A phenylalanine on a β-strand, next to a helix rich in methionine and leucine, marks this site on a HIT domain-containing protein from Nitrososphaerota.

Target: MQSSLNELGICPMCQVVGAETGGPRQILATDFYVAFTPWVSKHSYEFWIYPKHHQTSILKMSQKEMMDLALMLRSTLGGLAKALDNSAFNLVFHSSSEKKTTKQIHWHIEVYPKISTWAGLELGAGIFVNEVSPENAAQVLGSMSRKELAQMVGIT

Starting 65-residue minibinder: DEEVVVDSDDDVVVNIAPRGSKFRVRLKDDDDKETLILEQDDDGRFTVIRVKEDGKKKVSVVDIN

Predicted complex (target, then binder):
Amino acid sequence: MQSSLNELGICPMCQVVGAETGGPRQILATDFYVAFTPWVSKHSYEFWIYPKHHQTSILKMSQKEMMDLALMLRSTLGGLAKALDNSAFNLVFHSSSEKKTTKQIHWHIEVYPKISTWAGLELGAGIFVNEVSPENAAQVLGSMSRKELAQMVGIT
Amino acid sequence: DEEVVVDSDDDVVVNIAPRGSKFRVRLKDDDDKETLILEQDDDGRFTVIRVKEDGKKKVSVVDIN
């Protein structure tokens, strides 16, 4: 499927974004972006943020898209902090200029939480954070992200 | 306060967010004509800043309070 779409010049990630929007792995959707956990996650609580429309360069956003991205990042990174007790994380940006890209590049941001061994777990219980399903992670991150969003709009 | 500068034309961009909420990422195009800055401060405020091609340092600030 994916190689056939690439041969036709169709962006495979546009299909994924459409499928994940409103689905069981969605964390949050705003006017221009969707955040979701990937179906095959390499790390617990890994998630991706994509523009809903195909765009190759993150540098070419409109003012409304910039505001909406700030909202998305503030909400989902705040939600991550609530869910994982303010753990550190990496951000990975995938983007390309329009001059150098094929039509298949769909810019996005990947978020990789750095989950370490809990200090208290070494002393007593021996309980470690096990692999979390992408659906469960999306439910937790979605709940915490919506709490962040509600606090921002409800404080006034 | 860690700033990471990345070329927007590369497929791989790796950033290290410091413990806590504060970080800053600067994304530039090949010609260094446009820049996007993503910043989160200690208060959790997230700002997106665009520096446009004409060399103006005009900032389109999205401040979510």

That phenylalanine, target Phe93, initially meets binder Val25, Leu27 and Leu38, while binder Phe46 and Val48 lie against the helix. All structures here are computed, and each mutation's effect is inferred from the predicted interface rather than measured. Each variant is compared with the working design, the best so far, and its mutations carry forward only if it improves on that design.

## Variant 1

Problem: What does Asp11Asn + Val48Phe do to the starting design?

Solution: Predicted binding is about the same. Phe48 keeps valine's contacts with target Met66 and Ala70 and adds Met61 and Leu69, while Asn11 gains a hydrogen bond to target His94. Extra contacts do not guarantee an improvement.

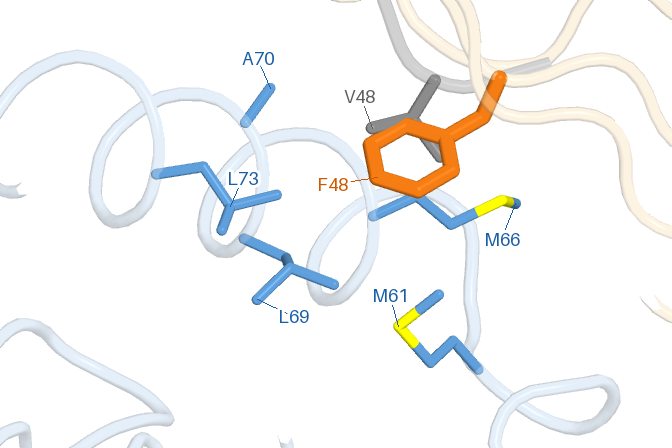
Val48Phe, with the old side chain in gray, the new in orange, and target Met61, Met66, Leu69 and Ala70 in blue. Throughout, dashed lines are the polar contacts of just the one model drawn; only those that persist from model to model count as bonds in the text.

## Variant 2

Problem: How does Leu36Ile + Phe46Trp + Val48Ile fare?

Solution: It is expected to be a stronger binder and becomes the working design. Trp46 retains target Ala70, Leu73 and Arg74, and its larger ring also reaches Leu77 and Leu91. Ile48 adds target Leu69, and position 36 shifts from target Ile58 and Met61 to Leu59. Fuller hydrophobic packing plausibly helps, though no single mutation can be credited.

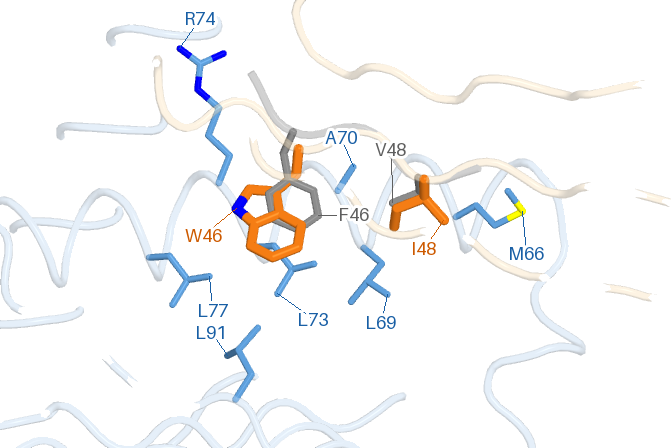
Phe46Trp + Val48Ile with target Met66, Leu69, Leu73, Leu77 and Leu91.

## Variant 3

Problem: What follows from Asp10Glu + Val12Ile + Pro18Val + Arg45Glu?

Solution: The predicted effect is negative. Glu45 turns a like-charge encounter with target Arg74 into a salt bridge, but the strand pairing slips. Position 12 changes backbone partner from target Phe93 to Ser95, binder Val14 moves from target Leu91 to Phe93, and Val18 pairs with target Phe89. This shifted register may outweigh the better charge match.

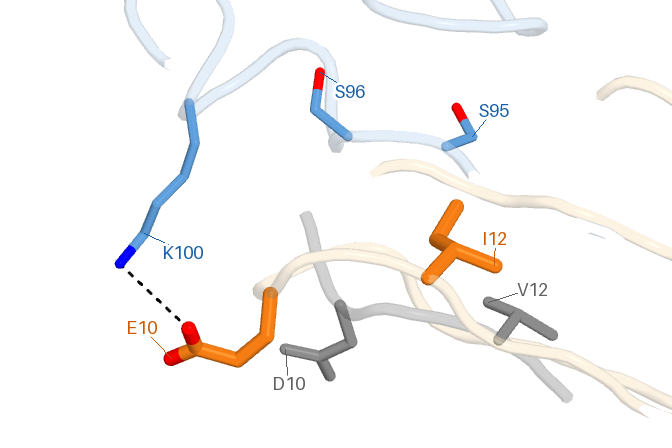
Val12Ile + Asp10Glu near target Ser95, Ser96 and Lys100, with the old binder overlaid on the new pose.

## Variant 4

Problem: What is the effect of Arg19Lys + Ile64Val?

Solution: The calculation is indifferent. Lys19 escapes the like charge of target Arg74 but gives up a salt bridge to Glu148 and a backbone hydrogen bond to Asn86. Val64 finds target Ala70, so gains and losses may cancel.

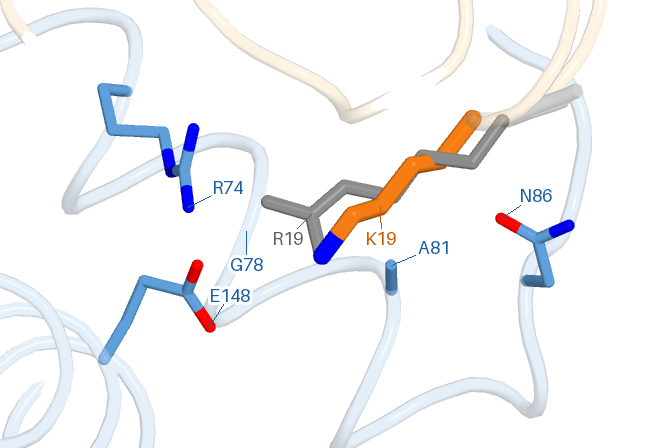
Arg19Lys with target Arg74, Asn86 and Glu148.

## Variant 5

Problem: How does Pro18Ala + Ser60Val compare?

Solution: Predicted binding hardly changes. Ala18 only grazes target Asn86 and Ala88, where proline rested, and Val60 meets target Met66 and Met67 just as serine did.

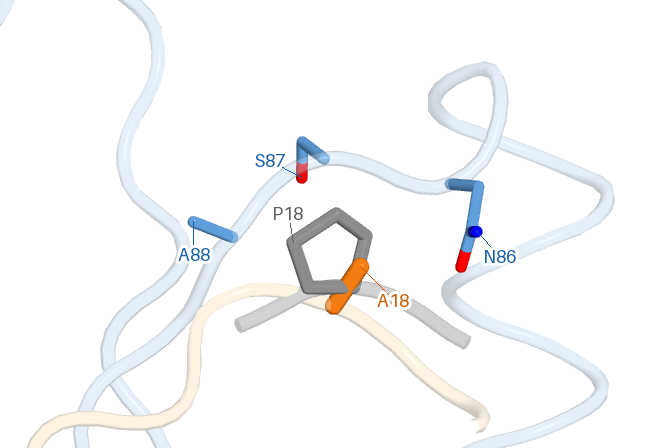
Pro18Ala with target Asn86, Ser87 and Ala88.

## Variant 6

Problem: What does Leu27Ser + Lys58His do?

Solution: This variant is expected to be a weaker binder. Leu27 covered target Ile58 and Phe93, whereas the small, polar serine meets only Leu59. Lys58 merely brushed target Gln63, so lost hydrophobic cover is the likelier cause.

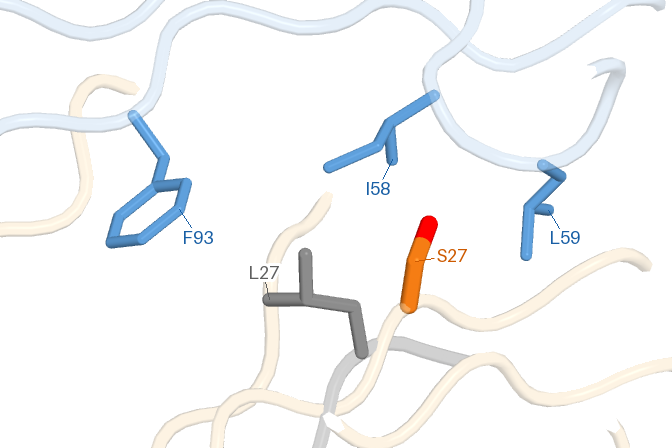
Leu27Ser with target Ile58, Leu59 and Phe93.

## Variant 7

Problem: What comes of Asp11Pro + Ile16Val?

Solution: The pair is favored by the calculation and is kept. Pro11 stays against target His94 without aspartate's hydrogen bond. Val16 preserves the backbone pairing with target Phe89 and the packing against Phe89 and Leu91. These contacts do not explain the gain, although proline may stiffen the loop leading into the paired strand.

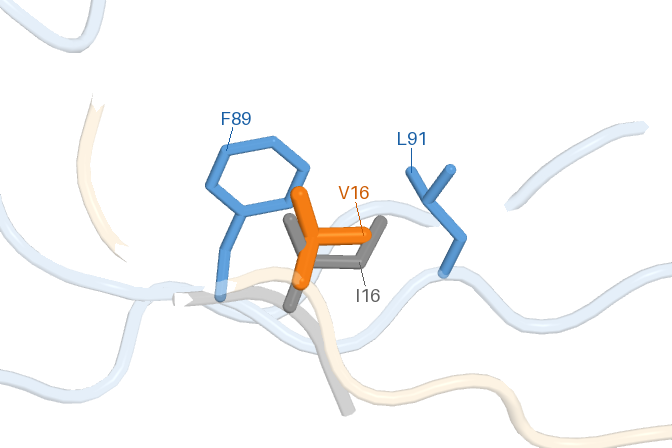
Ile16Val with target Phe89 and Leu91.

## Variant 8

Problem: How does Lys57Arg fare?

Solution: Its predicted effect is neutral. This loop position keeps its positive charge, and neither side chain makes lasting contact with the target.

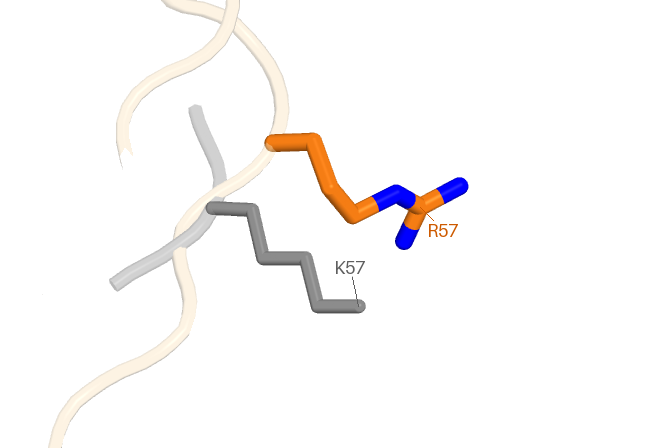
Lys57Arg, with the old binder overlaid on the new pose and no target residue near enough to draw.

## Variant 9

Problem: What is the effect of Ile36Ala?

Solution: Predicted binding is weaker. From its strand, isoleucine rests against target Leu59, which alanine's methyl group scarcely reaches. This lone mutation suggests that position 36 needs hydrophobic bulk.

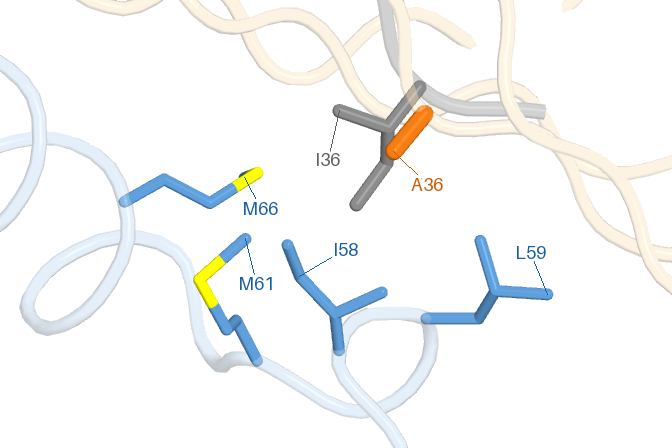
Ile36Ala with target Ile58, Leu59, Met61 and Met66.

## Variant 10

Problem: What follows from Ala17Pro?

Solution: The predicted effect is positive, and Pro17 joins the working design. Both residues only skim target Ala88, so contacts offer no explanation. Proline restricts the backbone and may steady the loop leaving the paired strand.

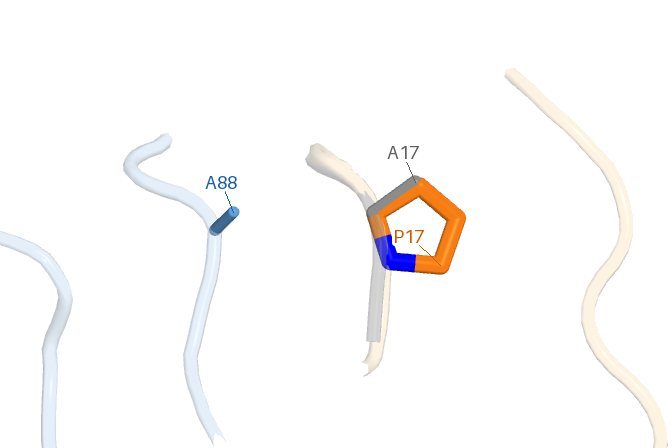
Ala17Pro beside target Ala88.

## Variant 11

Problem: How does Val6Leu + Asp30Glu + Trp46Leu + Ile64Val compare?

Solution: It is expected to bind about equally well. Leu46 loses target Leu77, but binder Phe23 picks it up, perhaps compensating for the missing ring. Glu30 loses a salt bridge to target Lys100, Val64 trades target Met152 for Ala70 and Leu71, and Leu6 stays on target Leu59.

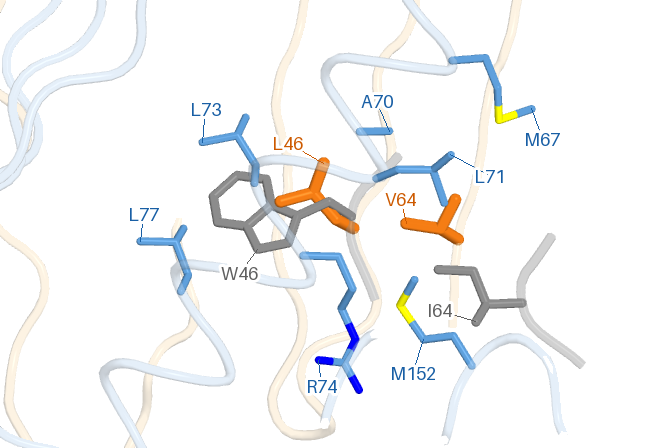
Trp46Leu + Ile64Val with target Ala70, Leu71, Arg74, Leu77 and Met152.

## Variant 12

Problem: What does Ser60Val do alone?

Solution: The calculation shows no clear preference. Serine hydrogen-bonded to target Gln63 and lay against Met66, while valine only brushes Met67. Those serine contacts appear dispensable.

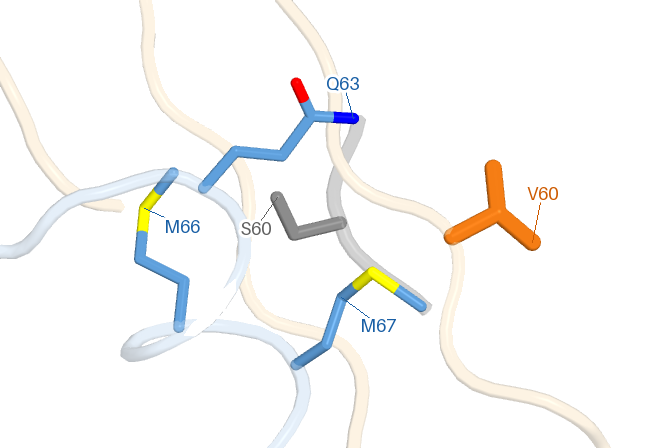
Ser60Val with target Gln63, Met66 and Met67.

## Variant 13

Problem: What comes of Arg19Lys + Asp29Tyr + Asp31Tyr + Ile64Gly?

Solution: Predicted binding is stronger, and all four mutations carry forward. Asp29 met only target Leu59, but tyrosine's broad ring also covers Ile58 and Ser97. Tyr31 reaches target Glu98 from a previously unengaged position, and binder Asp9 gains bonds to target Ser97 and Lys103. Lys19 leaves target Arg74 and Glu148, while Gly64 gives up target Arg74 and Met152. The tyrosines are plausible contributors, but no variant isolates them.

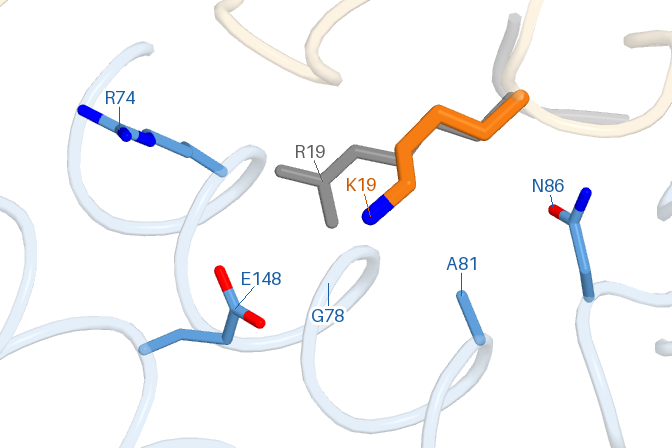
Arg19Lys with target Arg74, Asn86 and Glu148.

## Variant 14

Problem: How does Pro18Ala + Tyr31Asp + Gly44Asp fare?

Solution: It is strongly disfavored by the calculation. Ala18 loosens from target Asn86 and Ala88, and Asp31 loses target Glu98, which now lies near the like-charged binder Asp32. Binder Asp9 loses bonds to target Ser97 and Lys103, though Asp44 gains a backbone hydrogen bond to target Arg74. Since Pro18Ala was tolerated in variant 5, suspicion falls more on the other two mutations.

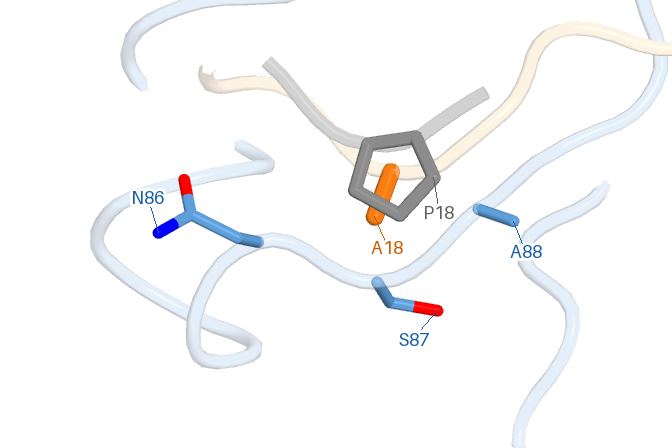
Pro18Ala with target Asn86, Ser87 and Ala88.

## Variant 15

Problem: What is the effect of Ser8Val?

Solution: The variant is expected to be a much weaker binder. Serine only grazed target Ser97 and valine has no stable contact, so the cause seems indirect. Binder Asp9 again loses bonds to target Ser97 and Lys103, and binder Tyr31 slides from target Glu98 to Lys100. A branched, nonpolar residue may distort this loop.

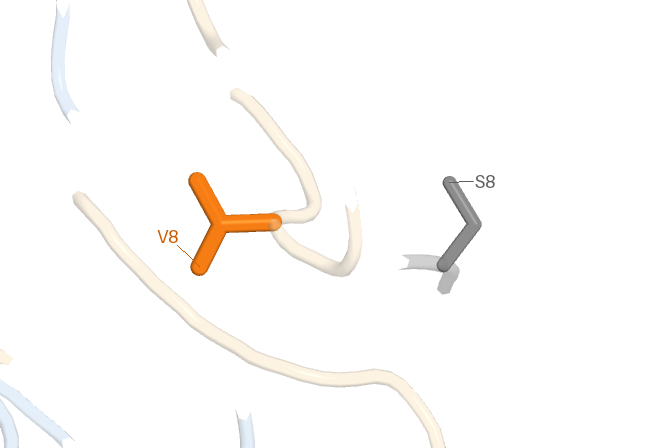
Ser8Val, with the old binder overlaid on the new pose and no target residue near enough to draw.

## Variant 16

Problem: What follows from Tyr31Phe + Glu34Gln + Arg45Ala + Ile48Pro?

Solution: The predicted effect is strongly negative. The binder cannot be placed reliably, so its new contacts are unknown. Previously, Tyr31, Glu34 and Arg45 met target Glu98, Lys99 and Arg74 respectively, and Ile48 sat against target Met66, Leu69 and Ala70. Proline lacks the backbone NH that a sheet relies on, making Ile48Pro the leading but unproven suspect.

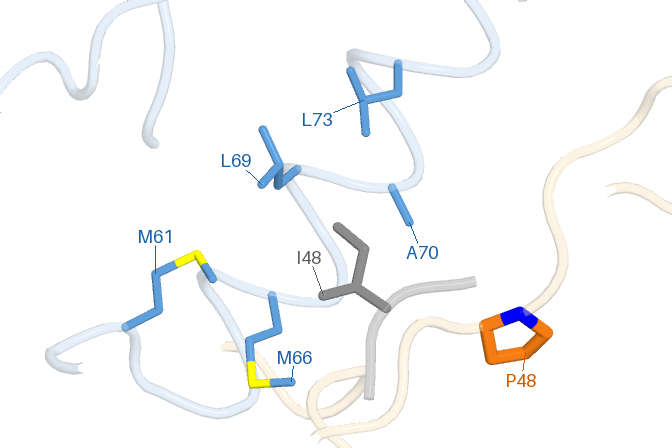
Ile48Pro overlaid on the earlier design's pose, with target Met66, Leu69 and Ala70.

## Variant 17

Problem: How does Asp32Thr compare?

Solution: Predicted binding is essentially unchanged. Thr32 keeps target Leu59 and exchanges Lys99 for Glu98. The salt bridges from binder Asp9 and Glu34 to target Lys103 and Lys99 disappear, suggesting that neither is essential.

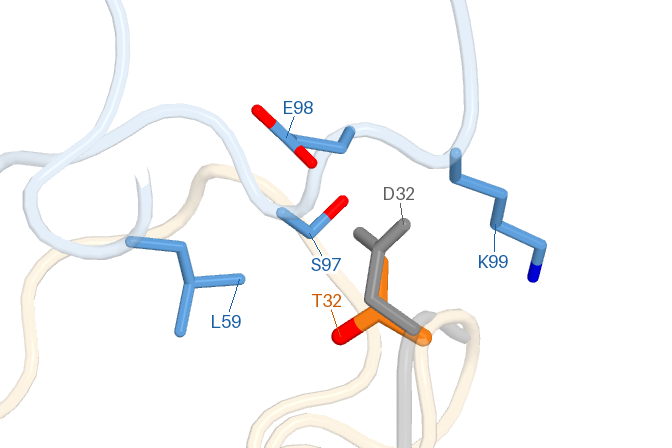
Asp32Thr with target Leu59, Ser97, Glu98 and Lys99.

## What the predictions favor

Variant 13 is the best design overall and is expected to be a much stronger binder than the start. It accumulates the mutations of variants 2, 7, 10 and 13.

Final design: DEEVVVDSDDPVVVNVPPKGSKFRVRLKYDYDKETIILEQDDDGRWTIIRVKEDGKKKVSVVDGN

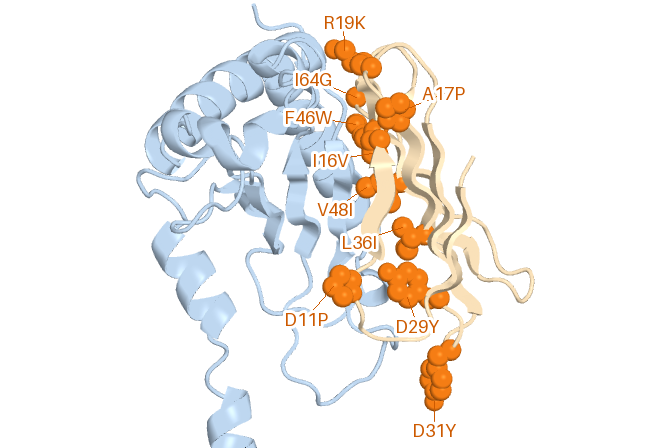
The final complex, with the target in pale blue, the binder in pale orange, and side chains that differ from the start as orange spheres.

The predictions favor a binder strand whose Val12, Val14 and Val16 pair with the backbone of target Phe93, Leu91 and Phe89, flanked by prolines at binder positions 11 and 17. Around it they favor substantial hydrophobic side chains: Leu27 and Leu38 on target Phe93, Ile36 on target Ile58 and Leu59, and Trp46 and Ile48 along the target helix from Met66 to Leu77. Leucine also appears workable at 46. Near the target's Ser97 loop, the preferred arrangement has binder tyrosines at 29 and 31, serine at 8, and Asp9 placed to hydrogen-bond.

Binder positions 57, 60 and 64 appear permissive. The predictions argue against small residues at 27 or 36, valine at 8 and, less certainly, proline at 48, aspartates introduced together at 31 and 44, and mutations that shift the strand register.